Editing a nanobody against an ABM domain protein from Reichenbachiella

The target was an ABM domain-containing protein from Reichenbachiella, possibly a single domain of a longer chain. Its site lay where helices meet strands, combining aromatic side chains with charged ones. All structures and outcomes here are model predictions, plausible but untested by experiment.

Target sequence: MYRVIWRYRVESERIKDFLKVYDSKGDWVQLFSKSPDYVKTELFCETETNQMFITIDYWTSKEAYQEFYKKHKKEVDLIDALGDNMTSLEERVAELMT

Starting nanobody sequence: QVQLQESGGGLVQAGGSLRLSCAASGSTFRIKEMGWYRQAPGKEREFVAGIDRFGITDYADSVKGRFTISRDNDTVYLQMNSLKPEDTAVYYCAASLIMSWGNEDLVDYWGQGTQVTVSS

A model of the two together, with the target as the first chain:
Amino acid sequence: MYRVIWRYRVESERIKDFLKVYDSKGDWVQLFSKSPDYVKTELFCETETNQMFITIDYWTSKEAYQEFYKKHKKEVDLIDALGDNMTSLEERVAELMT
Amino acid sequence: QVQLQESGGGLVQAGGSLRLSCAASGSTFRIKEMGWYRQAPGKEREFVAGIDRFGITDYADSVKGRFTISRDNDTVYLQMNSLKPEDTAVYYCAASLIMSWGNEDLVDYWGQGTQVTVSS
């Protein structure tokens, strides 16, 4: 199981828009669901602020994750650009293998 | 603004290896792609390797199988193996706020360059 952990600071007035793209029914999950190797995305709000969010993306393997992103790079780039206007921080926190 | 600091250049014999590093500092969270370009004397600057924020890599054909780009947050590395005299150039770190896909006109920030010299 390959996991990628992201952390975001979201502009307070854009949180509703952010959730539409990043939640379990959002644009990212809809794109990733085209792959049989995509498992799920979990979205969390950090307890200390209402503006810090964490996503955990689950894939069957790192190779499947890389292959999907490469194959669908135009779609990935378009959805990624939606987030640029909503966030003041985006970072990949970790990659995990289990 | 973003600043890029390269390190790891130098002189090496053909067949040898070098590892370049590039540390990005400043307002780095908007960087979509980091990578390396090189310019040999009398030639145009050319794309060497790039890595996007999702970890997806791309390479110039001339370096595939010999060079490996990797990223740890805001630092990018270029492992250069099986070096040839033709790899002699100034290597520039590059960072882009949009996907450049090897198009240097889309690069937003450049390092100062580090010399790599491969002797026969």

Residues are numbered sequentially along each chain, not by an antibody scheme. The target's helices contributed Trp28, Tyr65, Gln66, Tyr69, Lys70, Lys73, Val76, Asp77, Asp80 and Asp84 to the site, and its strands contributed Trp6, Glu90 and Arg92. The starting binder met the target through Phe29, Arg30 and Lys32 in CDR1, Asp52, Arg53, Phe54 and Ile56 in CDR2, and Met99 and Trp101 in CDR3. Each design was made from the running best and compared with it.

With asparagine in place of Ile56 in CDR2, the modelled interaction got weaker. Isoleucine had rested against the target's Gln66, Tyr69 and Lys70, and a polar amide probably suited that ring and those aliphatic stems less well. The variant could not be placed reliably, and the starting sequence remained the running best.

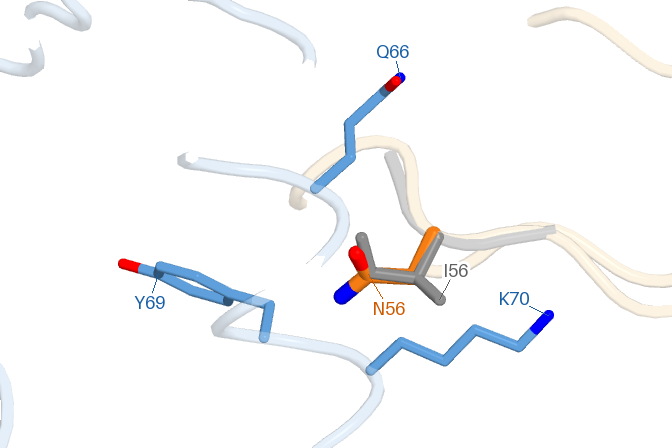
Asparagine (orange) in place of Ile56 (gray), overlaid on the earlier pose beside the target's Gln66, Tyr69 and Lys70 (blue). These views use one predicted model apiece and draw its polar contacts as dashes; the text goes by what most predictions agree on, which may be fewer bonds.

Arginine in place of Lys32, together with tryptophan in place of Ile56, gave a large predicted loss. Lys32 had formed salt bridges with the target's Asp80 and Asp84. Arginine kept the charge, but both replacements added bulk, and without a trustworthy pose neither could be singled out. Both were dropped.

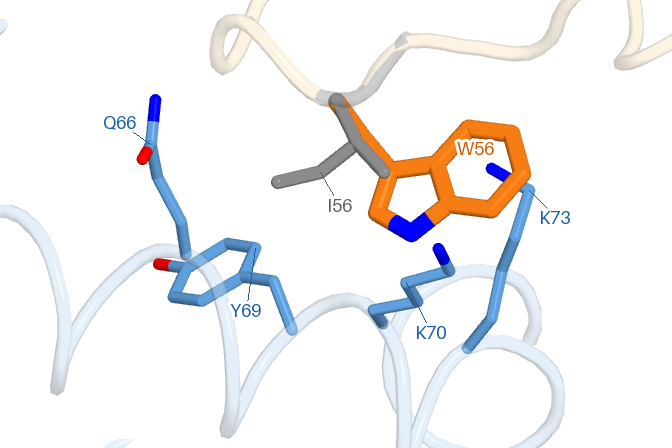
Tryptophan at position 56, overlaid on the earlier pose near the target's Gln66, Tyr69, Lys70 and Lys73.

Tryptophan in place of Phe54 and glutamine in place of Ile56 were computed to be strongly unfavorable. Phe54 had nestled among the target's Trp6, Tyr69, Val76 and Asp80, with backbone hydrogen bonds to Tyr65 and Arg92. This design enlarged that ring and made position 56 polar. Its placement was uncertain, and it was set aside.

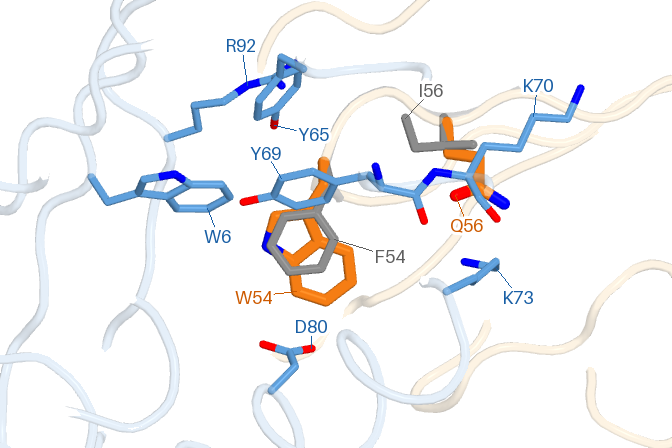
Tryptophan 54 and glutamine 56, overlaid on the earlier pose near the target's Trp6, Tyr65 and Tyr69.

Lysine in place of Arg53, with tryptophan in place of Phe54, brought a predicted gain. Lysine preserved the salt bridges to the target's Asp80 and Glu90 and now touched Trp6. Tryptophan kept the contacts of phenylalanine and also reached the target's Trp28, perhaps filling the aromatic pocket more completely. The pair shared the credit and entered the running best. In hindsight, glutamine 56 was the likelier problem in the preceding design.

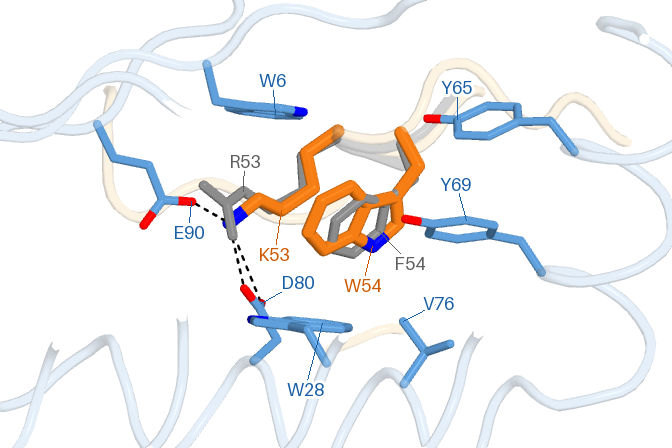
Lysine 53 and tryptophan 54 among the target's Trp6, Trp28, Tyr69, Asp80 and Glu90.

Threonine in place of Arg30, alanine in place of Gly55 and tyrosine in place of Ile56 made the modelled interaction much weaker. Arg30 had hydrogen-bonded to the target's backbone at Asp84 and Thr87, while Gly55 had only grazed Gln66 and Arg92. Crowding at positions 55 and 56 was one possible cause, but no dependable pose emerged. None of the edits was kept.

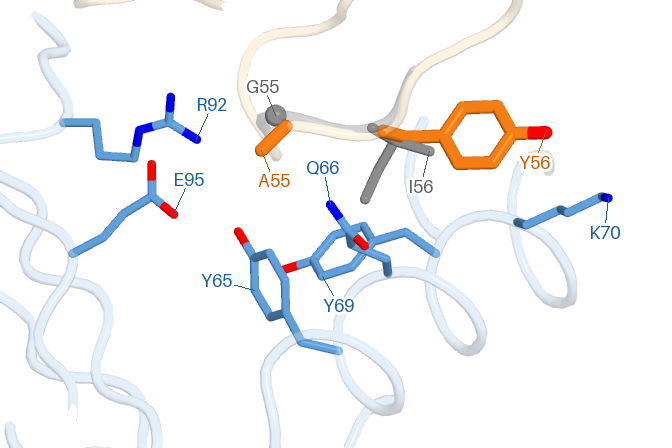
Alanine 55 and tyrosine 56 near the target's Gln66, Tyr69, Lys70 and Arg92.

Asparagine in place of Met99 in CDR3 was predicted to be advantageous. Methionine had lain against the target's Lys73 and Asp77, which asparagine scarcely reached. Elsewhere, the binder's Lys53 and Asn73 gained backbone hydrogen bonds with the target's Arg92, although Lys53 packed less against Asp80. The benefit may therefore have come from a small shift of the whole binder. This design became the running best.

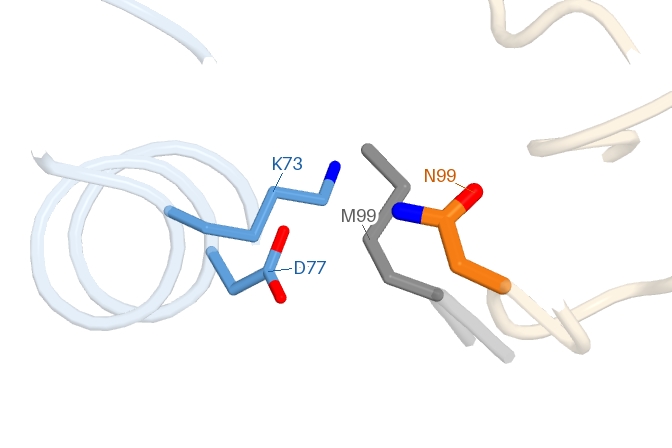
Asparagine in place of Met99, beside the target's Lys73 and Asp77.

Asparagine in place of Arg30, threonine in place of Lys53 and isoleucine in place of Asn99 produced a large predicted loss. The two basic residues had formed salt bridges, Arg30 with the target's Asp84 and Lys53 with Asp80 and Glu90. Removing both charges from this acidic patch plausibly hurt, though the model found no convincing pose to confirm it. The running best stood.

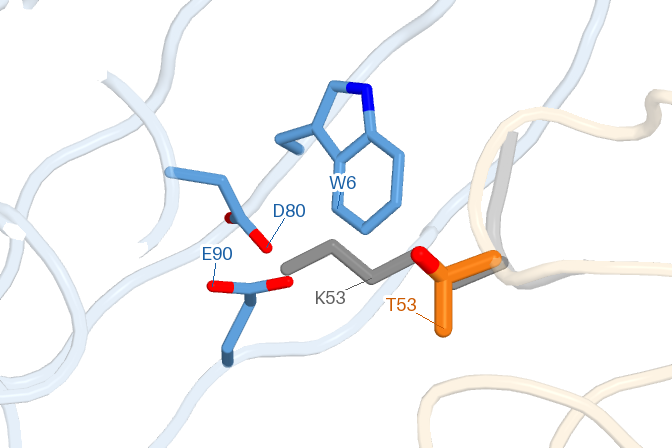
Threonine 53, overlaid on the earlier pose near the target's Trp6, Asp80 and Glu90.

With alanine in place of Asp52, valine in place of Ile56 and tyrosine in place of Asp58, the modelled interaction got stronger. Neither aspartate had held a steady contact in the running best. Alanine made none either, and tyrosine just brushed the target's Lys70. Valine retained the packing against Gln66, Tyr69 and Lys70, while the binder's Gly55 and Thr57 gained backbone hydrogen bonds with Gln66 and the recent bonds to Arg92 disappeared. The smaller side chain may have let CDR2 settle closer to the helix, but the edits were not separated. All three were carried forward.

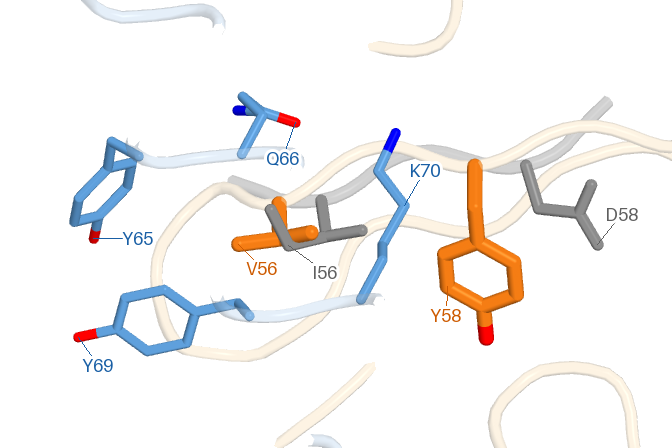
Valine 56 and tyrosine 58 alongside the target's Tyr65, Gln66, Tyr69 and Lys70.

Arginine in place of Trp54 was predicted to be severely damaging. Arginine still lay against the target's Trp6, Trp28 and Tyr69 and even formed salt bridges with Asp80 and Glu90, but it no longer packed against Val76 or Asp80. Those acids already had a partner in the binder's Lys53, and extra charge apparently could not replace a broad aromatic face. Tryptophan stayed.

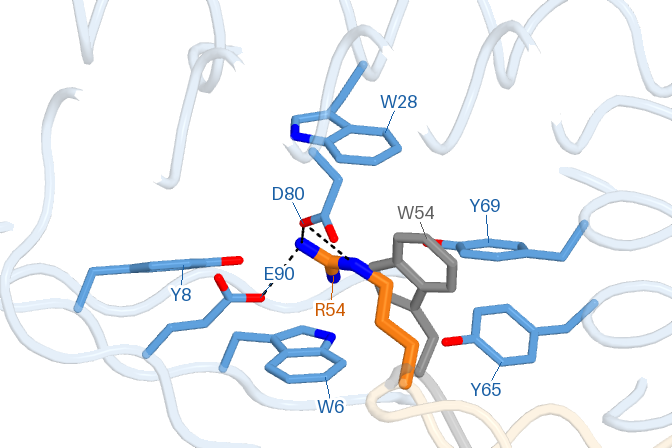
Arginine in place of Trp54, among the target's Trp6, Trp28, Tyr69, Asp80 and Glu90.

Glutamine in place of Phe29 in CDR1 and glycine in place of Leu106 in CDR3 were computed to be favorable. Neither position touched the target steadily before or after. Elsewhere, the binder's Lys53 lost packing against Asp80, and Thr57 lost a hydrogen bond to Gln66. The contacts did not explain the gain, but both edits joined the running best.

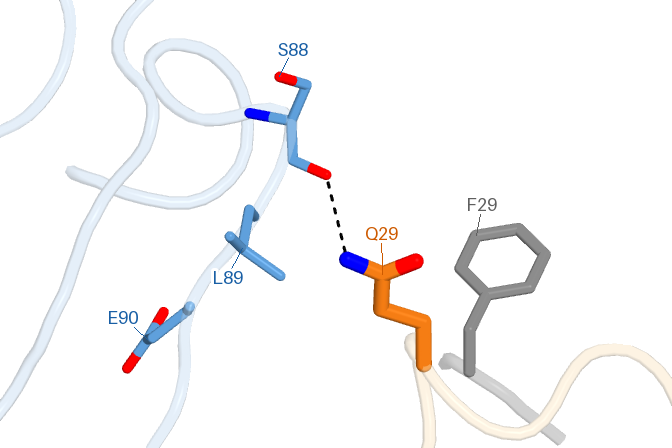
Glutamine in place of Phe29, shown with the target's Ser88, Leu89 and Glu90.

Proline in place of Lys53 led to a predicted loss. The salt bridges with the target's Asp80 and Glu90 vanished, leaving only a glancing contact with Trp6. This single edit supported the value of a long, positively charged side chain here, although proline may also have constrained the loop. Lysine was retained.

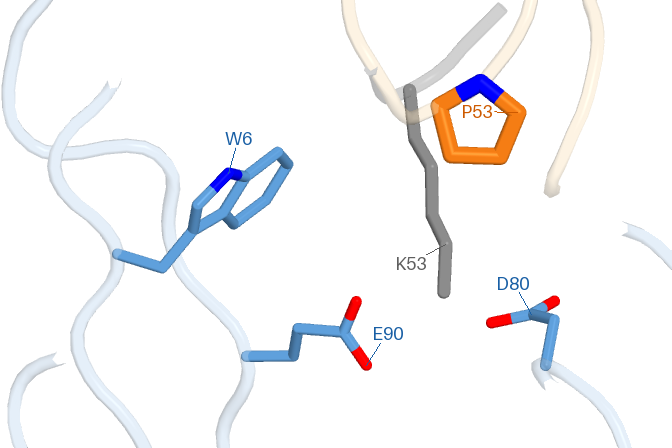
Proline in place of Lys53, near the target's Trp6, Asp80 and Glu90.

Serine in place of Lys32, isoleucine in place of Trp54 and leucine in place of Trp101 weakened the modelled interaction greatly. Besides removing a charged anchor and the ring in the pocket, the design gave up Trp101, which had leaned on the target's Tyr69 and Lys73 and hydrogen-bonded to Asp77. No reliable pose was obtained, so the loss could not be apportioned. The design was discarded.

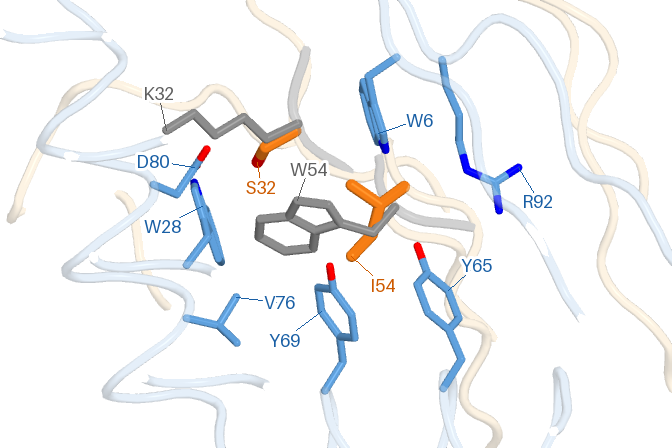
Serine 32 and isoleucine 54, overlaid on the earlier pose near the target's Trp6, Tyr69 and Asp80.

Histidine in place of Lys32 was computed to be highly unfavorable. Salt bridges to the target's Asp80 and Asp84 gave way to a hydrogen bond with Asp84. The binder's Lys53 picked up a bridge to Asp84, but Trp54 lost touch with the target's Trp28 and Arg92. Shorter and mostly uncharged, histidine seemed unable to hold both acids, and Lys32 remained.

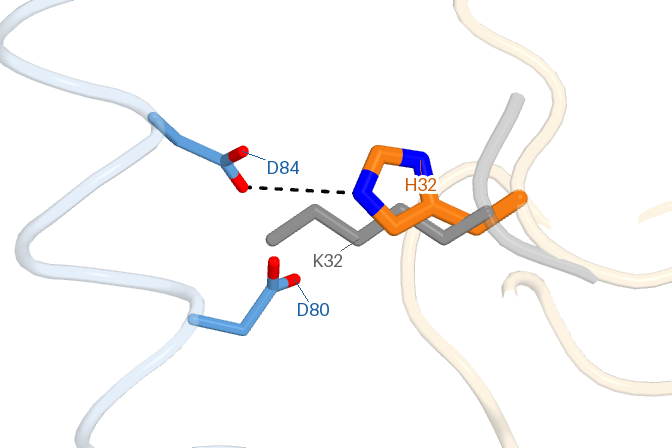
Histidine in place of Lys32, facing the target's Asp80 and Asp84.

Phenylalanine in place of Trp54, isoleucine in place of Val56 and tyrosine in place of Trp101 gave a large predicted loss. Phenylalanine touched the same target residues as tryptophan, and isoleucine added Tyr65. Tyrosine kept the contacts with the target's Lys73 and Asp77 but lost Tyr69. The smaller rings may have buried less surface, though such modest changes did not fully account for the result. The running best was unchanged.

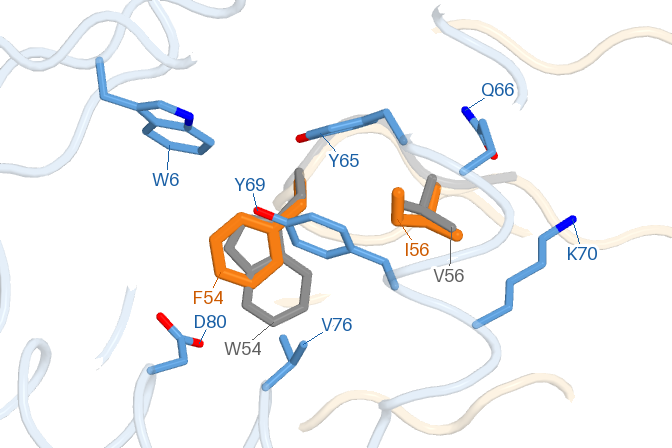
Phenylalanine 54 and isoleucine 56 near the target's Trp6, Tyr65, Gln66 and Tyr69.

With isoleucine in place of Val56 and glycine in place of Trp101, the modelled interaction got weaker. Isoleucine again reached the target's Tyr65, whereas glycine surrendered Tyr69 and Asp77 and hardly touched Lys73. The binder's Asn99 took up contacts with Lys73 and Tyr58 settled against Lys70, perhaps cushioning the loss. Neither edit was adopted.

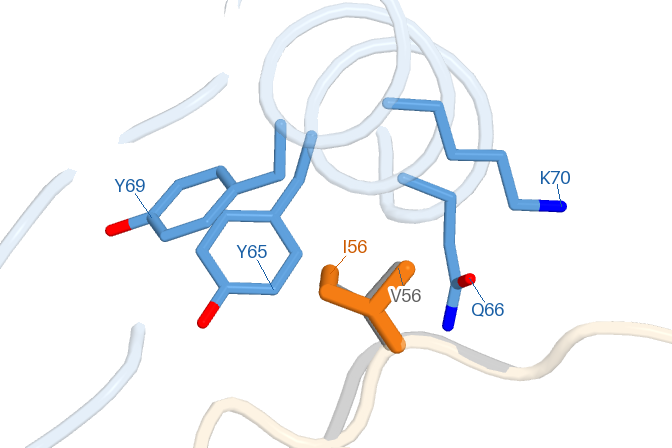
Isoleucine in place of Val56, beside the target's Tyr65, Gln66, Tyr69 and Lys70.

Asparagine in place of Lys53, valine in place of Trp54 and tyrosine in place of Trp101 were predicted to be very damaging. The variant lacked a credible pose. It had lost both the charge facing the target's Asp80 and Glu90 and the ring filling the adjacent pocket, either of which could have mattered. It was not carried forward.

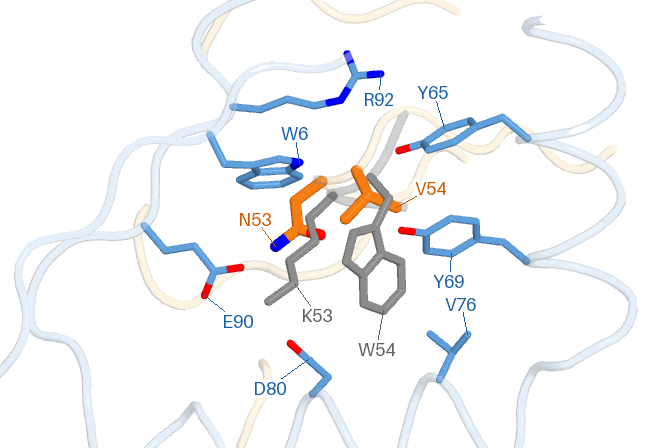
Asparagine 53 and valine 54, overlaid on the earlier pose near the target's Trp6, Tyr69, Asp80 and Glu90.

Leucine in place of Trp54, with tyrosine in place of Gly55, caused a large predicted loss. Leucine packed only against the target's Trp6 and Tyr69, leaving Trp28, Val76 and Asp80 behind. Tyrosine lay against Arg92, but the backbone hydrogen bond from position 55 to Gln66 was gone. An underfilled pocket and a disturbed loop were both plausible causes, and the earlier residues were kept.

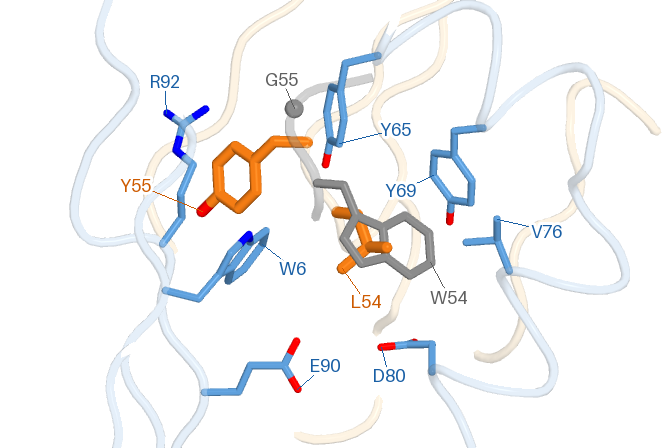
Leucine 54 and tyrosine 55 near the target's Trp6, Tyr69 and Arg92.

Methionine in place of Asn99 was computed to be favorable. Asparagine had by now formed a hydrogen bond with the target's Asp77, and methionine exchanged it for packing against the same residue. Because the opposite edit had also yielded a predicted gain, the preference here probably depended on the surrounding sequence, which had since changed. Methionine returned to the running best.

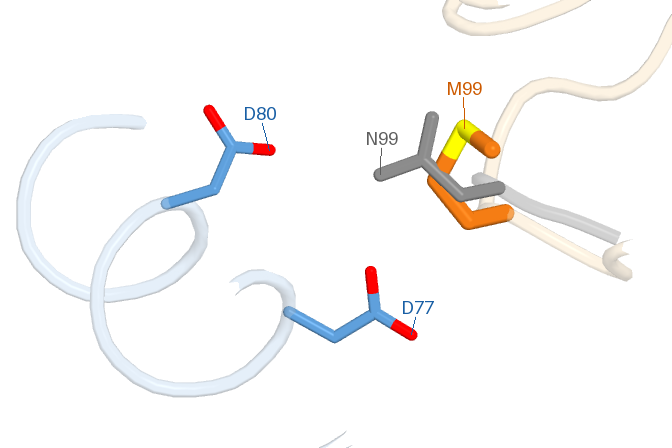
Methionine in place of Asn99, near the target's Asp77 and Asp80.

Histidine in place of Trp54 and isoleucine in place of Val56 made the modelled interaction far weaker. Histidine still touched the target's Trp6 and Tyr69 and hydrogen-bonded to Asp80, but it lost Val76 and the backbone bond with Arg92. Isoleucine added Tyr65, while the binder's Trp101 slipped off Tyr69. The small polar ring probably filled the pocket poorly, though it was not tested alone. Both edits were rejected.

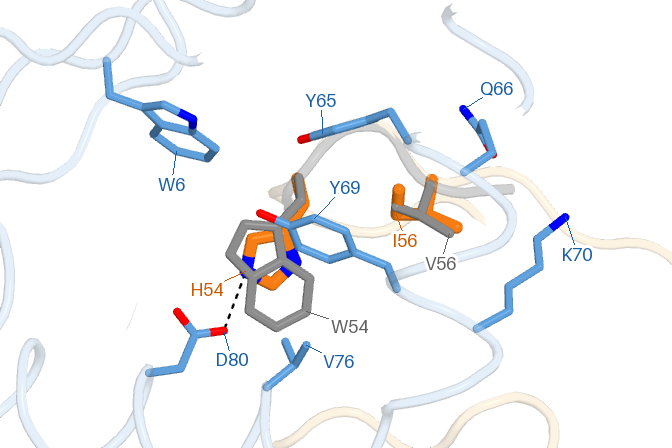
Histidine 54 and isoleucine 56 near the target's Trp6, Tyr65, Tyr69, Val76 and Asp80.

The best design overall was the one that restored Met99. It differed from the start by Gln29, Ala52, Lys53, Trp54, Val56, Tyr58 and Gly106. Its interface was modelled with confidence, and its predicted interaction was much stronger than that of the starting nanobody.

Final sequence: QVQLQESGGGLVQAGGSLRLSCAASGSTQRIKEMGWYRQAPGKEREFVAGIAKWGVTYYADSVKGRFTISRDNDTVYLQMNSLKPEDTAVYYCAASLIMSWGNEDGVDYWGQGTQVTVSS

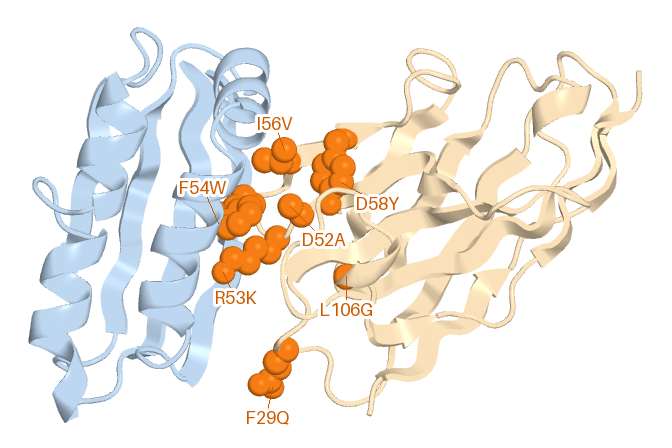
The whole final complex, with the target in pale blue, the binder in pale orange and the side chains that differ from the start as orange spheres.

Against this target, the predictions favored an interface centered on CDR2. Binder position 54 suited a large aromatic side chain, preferably tryptophan, set among the target's Trp6, Tyr69, Val76 and Asp80. Positions 32 and 53 suited lysines, the first pairing with the target's Asp80 and Asp84 and the second with Asp80 and Glu90. A compact hydrophobic valine at 56 covered the target's Gln66, Tyr69 and Lys70, while the flanking Gly55 and Thr57 supplied backbone hydrogen bonds to Gln66. In CDR3, tryptophan at 101 engaged the target's Tyr69, Lys73 and Asp77, and the choice at 99 depended on context. The predictions argued against removing either lysine's charge, putting a smaller or charged residue at 54, or making 56 polar. Less decisively, since these edits always came with others, they also disfavored bulk at 55 or 56 and a smaller side chain at 101.